Interviewer: The target is a ferritin/DPS domain-containing protein from Planctomycetia: MNNTIDILNRILGIHNASLVAYIKYAEPWVAHGQEEAMALVKDAIEDQERSVKMLGERILDLGGIVQPGAFPLTFTSFHDVSLDYLLNLLLVTQQDDINVIQQCVDSLEADTRDRAIAEEILGNAQAHLETFQEIVAGEAADA

The starting minibinder is: GPVIVDSEEAVYKMVEEELGISPDDLSDENKEELQEFIDEVIEELEENPGKKVVVQLQLLPQFSPDILKLYAYARVVN

Modelled complex:
Amino acid sequence: MNNTIDILNRILGIHNASLVAYIKYAEPWVAHGQEEAMALVKDAIEDQERSVKMLGERILDLGGIVQPGAFPLTFTSFHDVSLDYLLNLLLVTQQDDINVIQQCVDSLEADTRDRAIAEEILGNAQAHLETFQEIVAGEAADA
Amino acid sequence: GPVIVDSEEAVYKMVEEELGISPDDLSDENKEELQEFIDEVIEELEENPGKKVVVQLQLLPQFSPDILKLYAYARVVN
Repeated sequence: MNNTIDILNRILGIHNASLVAYIKYAEPWVAHGQEEAMALVKDAIEDQERSVKMLGERILDLGGIVQPGAFPLTFTSFHDVSLDYLLNLLLVTQQDDINVIQQCVDSLEADTRDRAIAEEILGNAQAHLETFQEIVAGEAADA
Repeated sequence: GPVIVDSEEAVYKMVEEELGISPDDLSDENKEELQEFIDEVIEELEENPGKKVVVQLQLLPQFSPDILKLYAYARVVN
């Protein structure tokens, strides 16, 4: 169904255009003691790549064309910054992305494979936000 | 767009046609990513005899023509 393919492509494009995905290309300064925090961010990047692969495979299985998207030009301003700076941005941008992904999930027909896939990906994105929030909260307590 | 492949030879032909630049001009990271994808598609063909694989492969610039991102997706079809 073309509407389903469009919705899955929107979720895929959000992931491919996310600040989380961009960190792979704009690795921040990692202060002493932040190595575990950066490792958790890298785990989230890998989880997102798995979600994108799942969406791409499903879109092709439905006979669609994957529309991978592109990073916002404004992300070019995030090179050479601290991990703390990026994490604080991630709290906002990840929530914004989750809100759109939630809308995409709500648009899919209940009790379908495609909604189940989108719900799993939404759950992963929510878990990543919780991880980022815990890192920021822990660093504030240690400061 | 998506391309159907049914043999190792078809995979390499598809890559040559879809890539848009010489493989020698790829970054080391893109070469490694591309070869990993090719190996995965060939493995799917070997594990699923008599079936085909739908492939979508794109190499697109990000903010500079020198910074290229590989978008690669594949799925086994009957």

Designer: All structures and binding effects here are computed rather than measured, and may be mistaken.

Interviewer: Binder Y71, on strand 3, rests against target P68. Is Y71Q predicted to bind more strongly, more weakly or the same?

Designer: Far more weakly, so the starting design remains the incumbent. No reliable bound structure emerges. In this setting, the ring may supply packing that glutamine cannot.

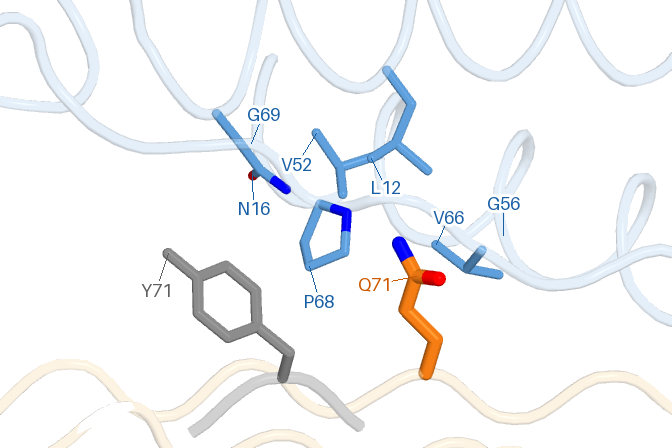
Y71Q overlaid on the earlier pose near target N16 and P68, with the old side chain gray, the new one orange and target residues blue. In every panel, a dashed line is a polar contact in that particular model; the discussion ignores those that don't recur across predictions.

Interviewer: Binder Q56, on strand 2, touches target V66 and hydrogen-bonds to its backbone. Would Q56K tighten or loosen the modelled grip?

Designer: Loosen it greatly, and the binder cannot be placed with confidence. Lysine probably cannot reproduce the amide's bonding to that backbone.

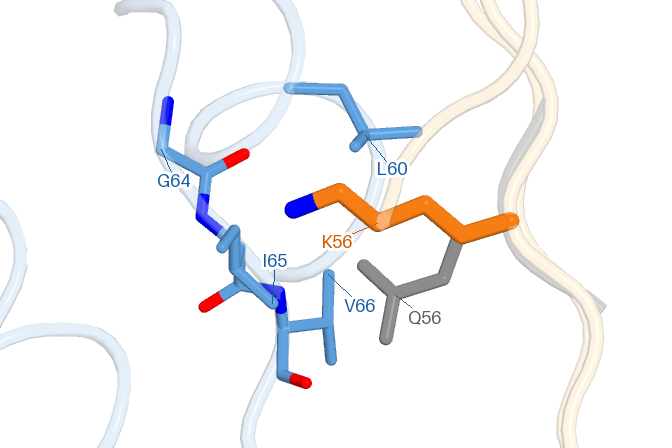
Q56K overlaid on the earlier pose, beside target I65 and V66.

Interviewer: In the binder's loops, P2 touches target L60 and I65, while F63 meets target Y22, F71, L73 and T76. How does P2Y/F63Q rate?

Designer: Very harmful to predicted binding, with no dependable complex. Removing a ring from that largely nonpolar patch is a plausible cause, but either replacement could be responsible.

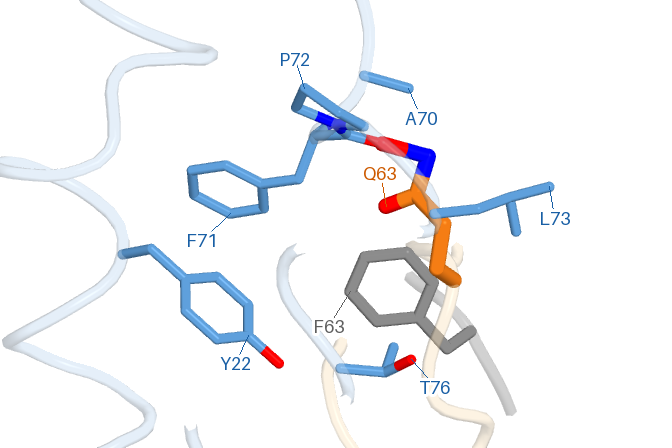
F63Q with target Y22, F71, L73 and T76.

Interviewer: Binder L60, on strand 2, grazes target P68. Binder Y73, on strand 3, hydrogen-bonds to target N16 and covers V52, G56 and V66. Does L60I/Y73F compromise binding?

Designer: No, it is predicted to strengthen it, and this becomes the incumbent. I60 settles against target P68, while F73 keeps the ring's packing without the hydrogen bond. Isoleucine's branching may fit the proline better, though this variant cannot separate the two effects.

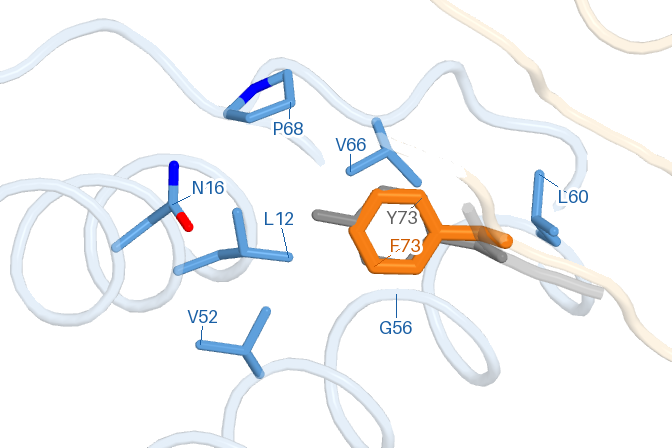
Y73F among target N16, V52, G56 and V66.

Interviewer: Binder loop residue K52 has no lasting target contact, and I60 leans on target P68. Could K52E/I60D boost affinity?

Designer: No, predicted binding stays about level, so the incumbent stands. D60 only brushes target G69, but binder F63, I67 and K69 gain contacts that may offset the lost packing.

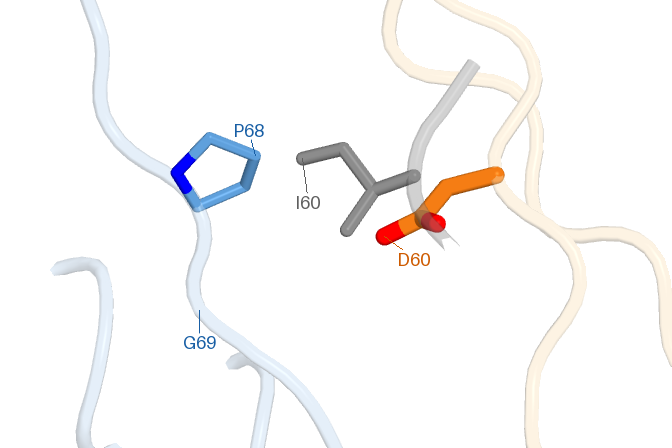
I60D beside target P68 and G69.

Interviewer: Binder Q58, on strand 2, scarcely reaches target V66 and P68. Where does Q58I fall: stronger, weaker or unchanged?

Designer: Far stronger in the prediction, making it the incumbent. I58 lies against both residues, and a branched hydrocarbon likely suits this nonpolar spot better than an amide. Binder Y71 and F73 also gain packing, although E40 and Q62 lose contacts.

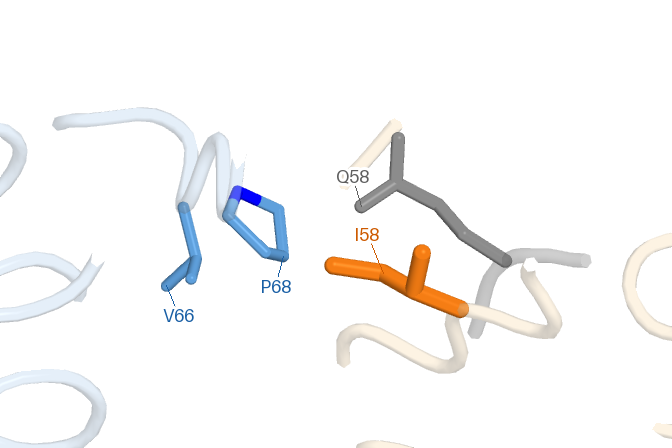
Q58I beside target V66 and P68.

Interviewer: Binder I60 still sits against target P68. Would reverting it with I60L tighten or loosen the grip?

Designer: Loosen it, by the prediction, so isoleucine stays. Leucine merely skims target P68 and G69, and binder Y71 and R75 lose some packing. These side chains are isomers, which suggests that shape matters here.

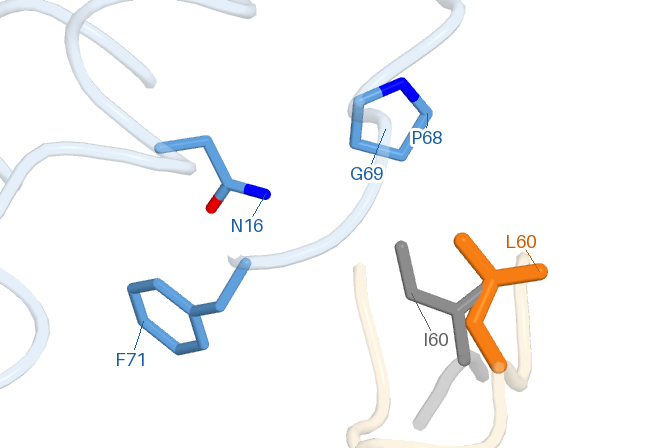
I60L near target P68 and G69.

Interviewer: Binder I58 contacts target V66 and P68, loop residue Q62 contacts target Y25 and F71, and K69 on strand 3 lies near the like-charged target K24. Rate I58L/Q62F/K69M.

Designer: Most likely harmful, as modelled. F62 reaches target Y22, Y25, F71 and H79, and M69 meets Y25 and F71. However, L58 loses target V66, and binder Y71 loses its bond to target N16. Such losses may outweigh the added aromatic contacts.

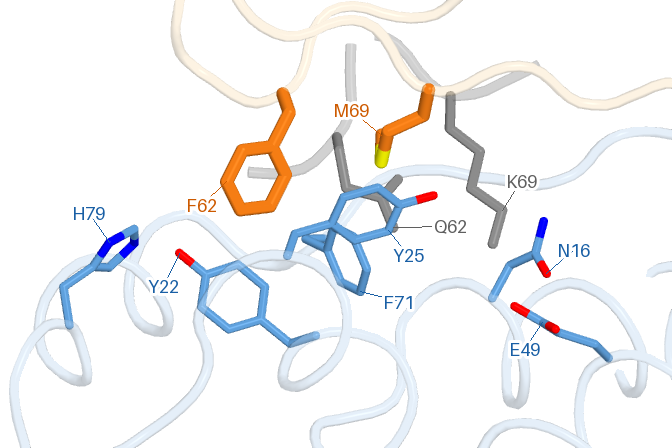
Q62F/K69M among target Y22, Y25, F71 and H79.

Interviewer: Binder Q56 touches target I65 and V66, bonding to the latter's backbone, while A74 on strand 3 grazes target E57 and L60. Does Q56L/A74H compromise binding?

Designer: Yes, predicted binding suffers badly, and no trustworthy arrangement appears. Leucine's side chain cannot hydrogen-bond, and histidine may crowd alanine's small site. Either could explain it.

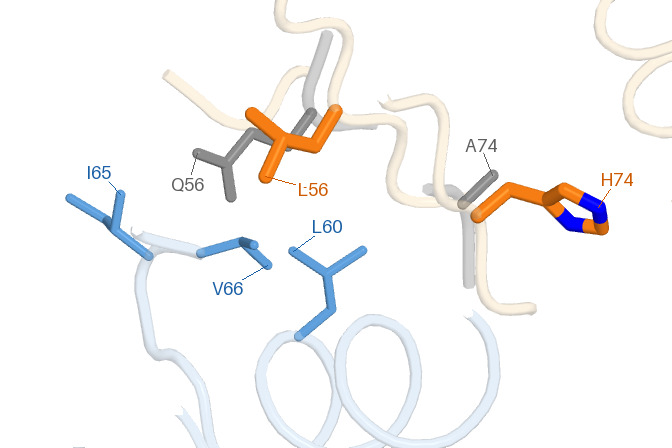
Q56L/A74H with target L60, I65 and V66.

Interviewer: Binder Q62 rests on target Y25 and F71, while A72 on strand 3 has no consistent partner. Could Q62M/A72G boost affinity?

Designer: Yes, a boost is predicted, and both are carried forward. M62 keeps the same partners, G72 just reaches target K53, and binder E40 regains a salt bridge to that lysine. Methionine may suit the rings better, or glycine may allow a closer approach.

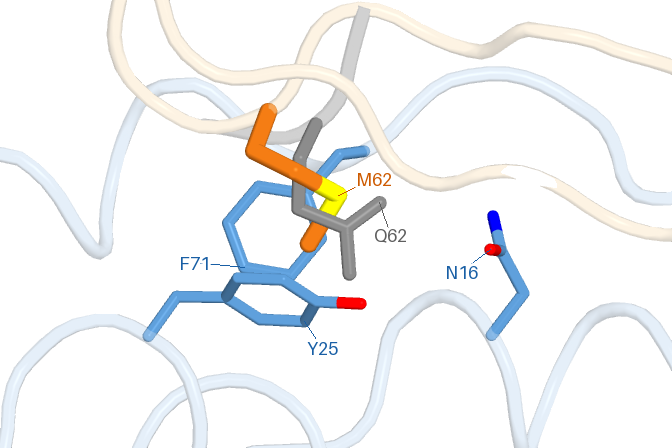
Q62M beside target Y25 and F71.

Interviewer: Binder Y71 now hydrogen-bonds to target N16 and packs against N16, V52 and P68. In this background, is Y71Q stronger, weaker or unchanged?

Designer: About unchanged in the prediction, so the incumbent stays. Q71 keeps the hydrogen bond, binder G72's backbone bonds to target K53, and F63 regains target F71. The remodelled interface apparently depends less on this tyrosine than the starting one does.

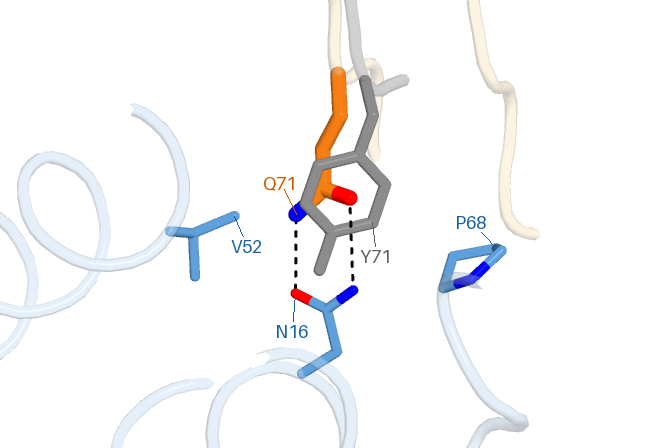
Y71Q with target N16, V52 and P68.

Interviewer: Binder P2 touches target L60 and I65, and F63 spans target Y22, Y25, A26, T76 and H79. Would P2I/F63L tighten or loosen the hold?

Designer: The computed hold is much looser. I2 retains only target I65, and L63 only Y22. Leucine probably cannot cover the patch as a flat ring does, though the lost proline may also matter.

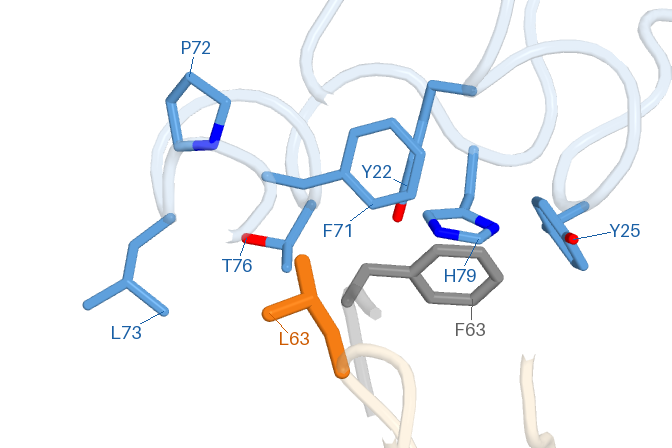
F63L among target Y22, Y25, T76 and H79.

Interviewer: Binder P2 and Y71 have those same contacts, and L68 on strand 3 brushes target Y25. How would you rate P2K/L68Y/Y71Q?

Designer: Beneficial, as predicted, and it becomes the incumbent. K2 hydrogen-bonds to the backbone of target G63 and G64 and touches I65. Y68 still only brushes target Y25, Q71 bonds to target N16, and binder E33 gains a salt bridge to target K24. Lysine plausibly suits the loop's backbone carbonyls, but its contribution is not isolated.

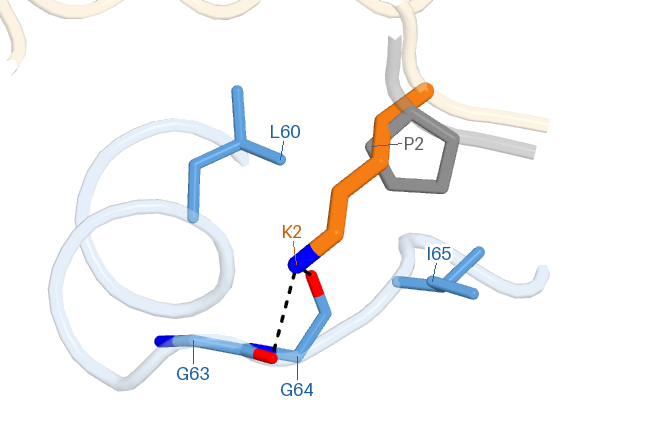
P2K near target G63, G64 and I65.

Interviewer: Binder Q56 bonds to target V66's backbone, and G72 uses its own backbone to bond to target K53. Tell me whether Q56W/G72K compromises binding.

Designer: Yes, severely, according to the prediction, which yields no convincing complex. Tryptophan may be too bulky to replace the amide, and the new lysine may repel target K53.

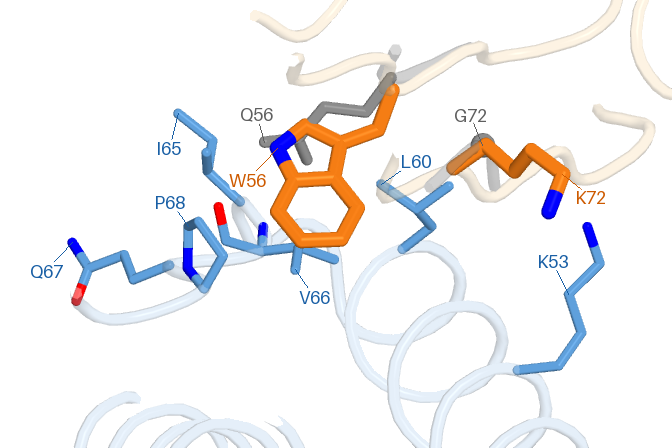
Q56W/G72K overlaid on the earlier pose, near target K53 and V66.

Interviewer: Binder Q71 hydrogen-bonds to target N16. Could Q71H raise affinity?

Designer: No, it is expected to lower it. H71 keeps the bond and adds packing against target P68, while binder F63 loses target F71. The contacts do not clearly explain the decline.

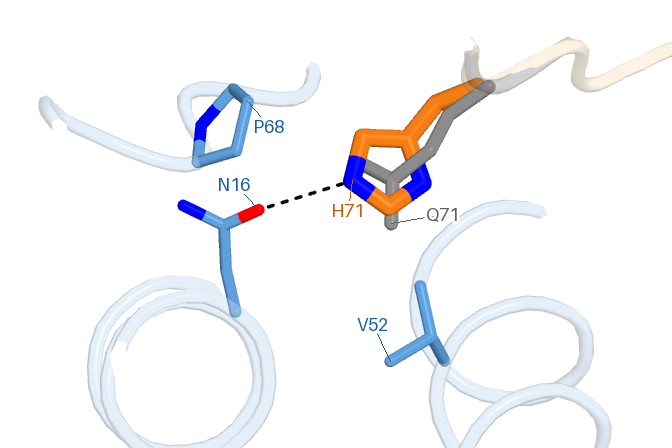
Q71H beside target N16, V52 and P68.

Interviewer: With binder I60 against target P68 and Q71 bonded to target N16, is I60F/Q71V stronger, weaker or no different?

Designer: Weaker, as modelled. F60 still meets target P68, but V71 hardly reaches N16, and binder I58 and F63 lose some packing. Valine's inability to keep the hydrogen bond may contribute, as may the larger ring.

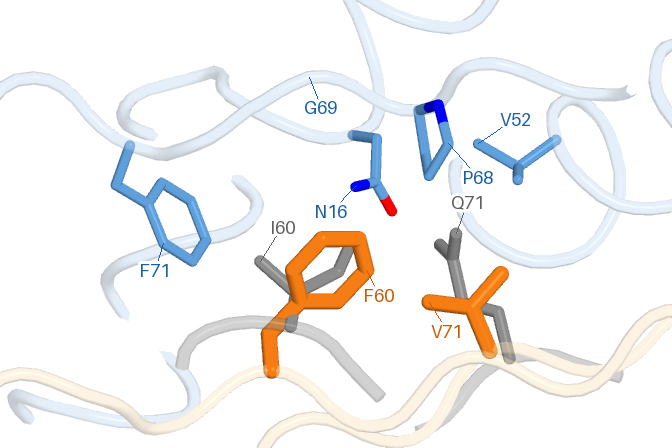
I60F/Q71V with target N16, V52 and P68.

Interviewer: Binder Y68 grazes target Y25, while K69 lies against Y25 and bonds to target N16's backbone. Would Y68G/K69R tighten or loosen the grip?

Designer: The predicted grip loosens. R69 keeps those contacts and adds packing against target N16 and F71, and G68 still grazes Y25, so contacts offer little explanation. Glycine may destabilize the strand.

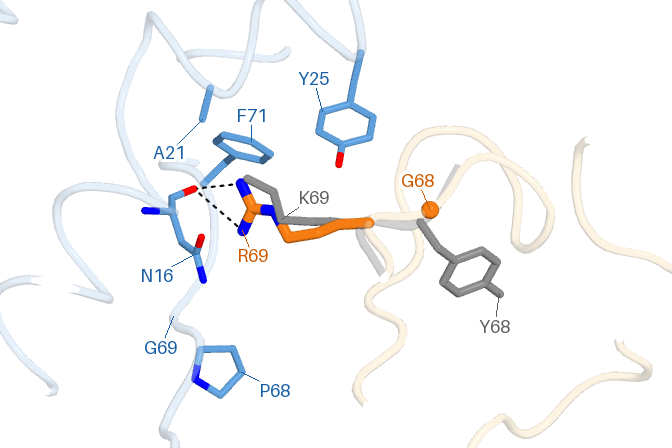
Y68G/K69R near target N16, Y25 and F71.

Interviewer: Binder F37, on helix 2, skims target K53, and F63 covers target Y22, Y25, A26 and F71. Binder R75, on strand 3, lies along target E57, L60 and D61, forming a salt bridge with D61. Rate F37W/F63Y/R75M.

Designer: Very harmful in the prediction, leaving the bound position uncertain. Methionine cannot keep the salt bridge, but either enlarged aromatic side chain could also fit poorly.

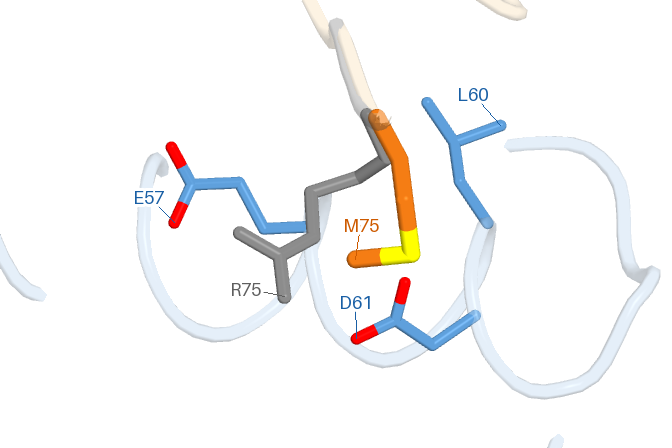
R75M overlaid on the earlier pose, beside target E57, L60 and D61.

Interviewer: Binder I58 nestles against target V66 and P68. Does I58Y compromise binding?

Designer: Yes, predicted binding weakens. Y58 keeps both partners and even bonds to V66's backbone, but binder F63 loses target Y25 and A26, and binder I67 loses Y25. Accommodating the ring may shift that binder loop away.

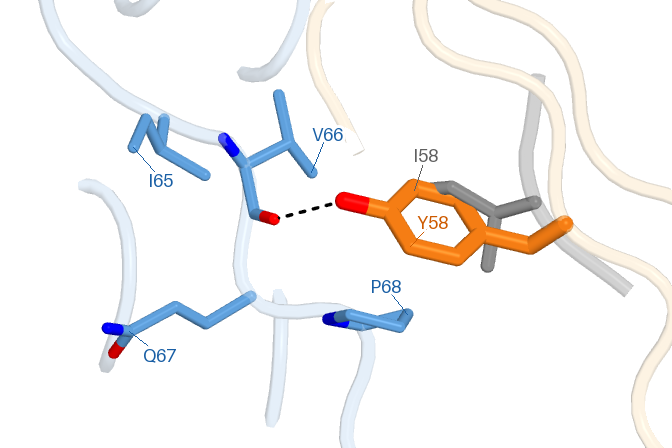
I58Y beside target V66 and P68.

Interviewer: Which design comes out best overall?

Designer: The incumbent carrying P2K/Q58I/L60I/Q62M/L68Y/Y71Q/A72G/Y73F. Its interface is modelled with confidence, and its predicted binding is far better than the starting design's.

Its sequence is: GKVIVDSEEAVYKMVEEELGISPDDLSDENKEELQEFIDEVIEELEENPGKKVVVQLILIPMFSPDIYKLQGFARVVN

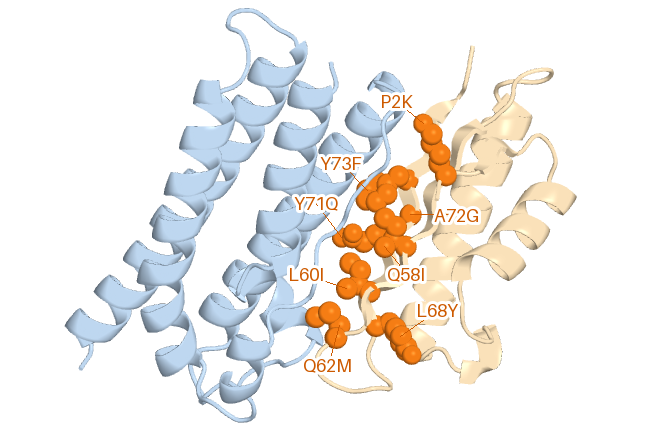
The whole final complex, with the target pale blue, the binder pale orange and side chains that differ from the start as orange spheres.

Interviewer: What does this target want from a binder?

Designer: The predictions favor compact, branched hydrocarbons over target V66 and P68. Isoleucine at binder position 58 is the clearest gain. It also beats leucine at 60, although a variant with aspartate there holds level. Nearby, binder F73 and V54 cover target L60, while M62 and F63 supply a flexible nonpolar chain and a flat ring to the target's aromatic patch of Y22, Y25 and F71.

Around that packing, the favored design has polar partners: binder Q56 for target V66's backbone, K2 for the backbone of target G63 and G64, and K69 and Q71 for target N16. Tyrosine serves about as well at 71 once the interface is remodelled. Glycine at 72 offers its backbone to target K53, and binder E33, E40 and R75 pair with the opposite charges of target K24, K53 and D61.

The predictions argue against replacing binder Q56 or F63, since every variant doing so fares far worse, though most carry other replacements too. They also disfavor tyrosine at 58 and histidine at 71, where a new local contact comes with lost packing elsewhere.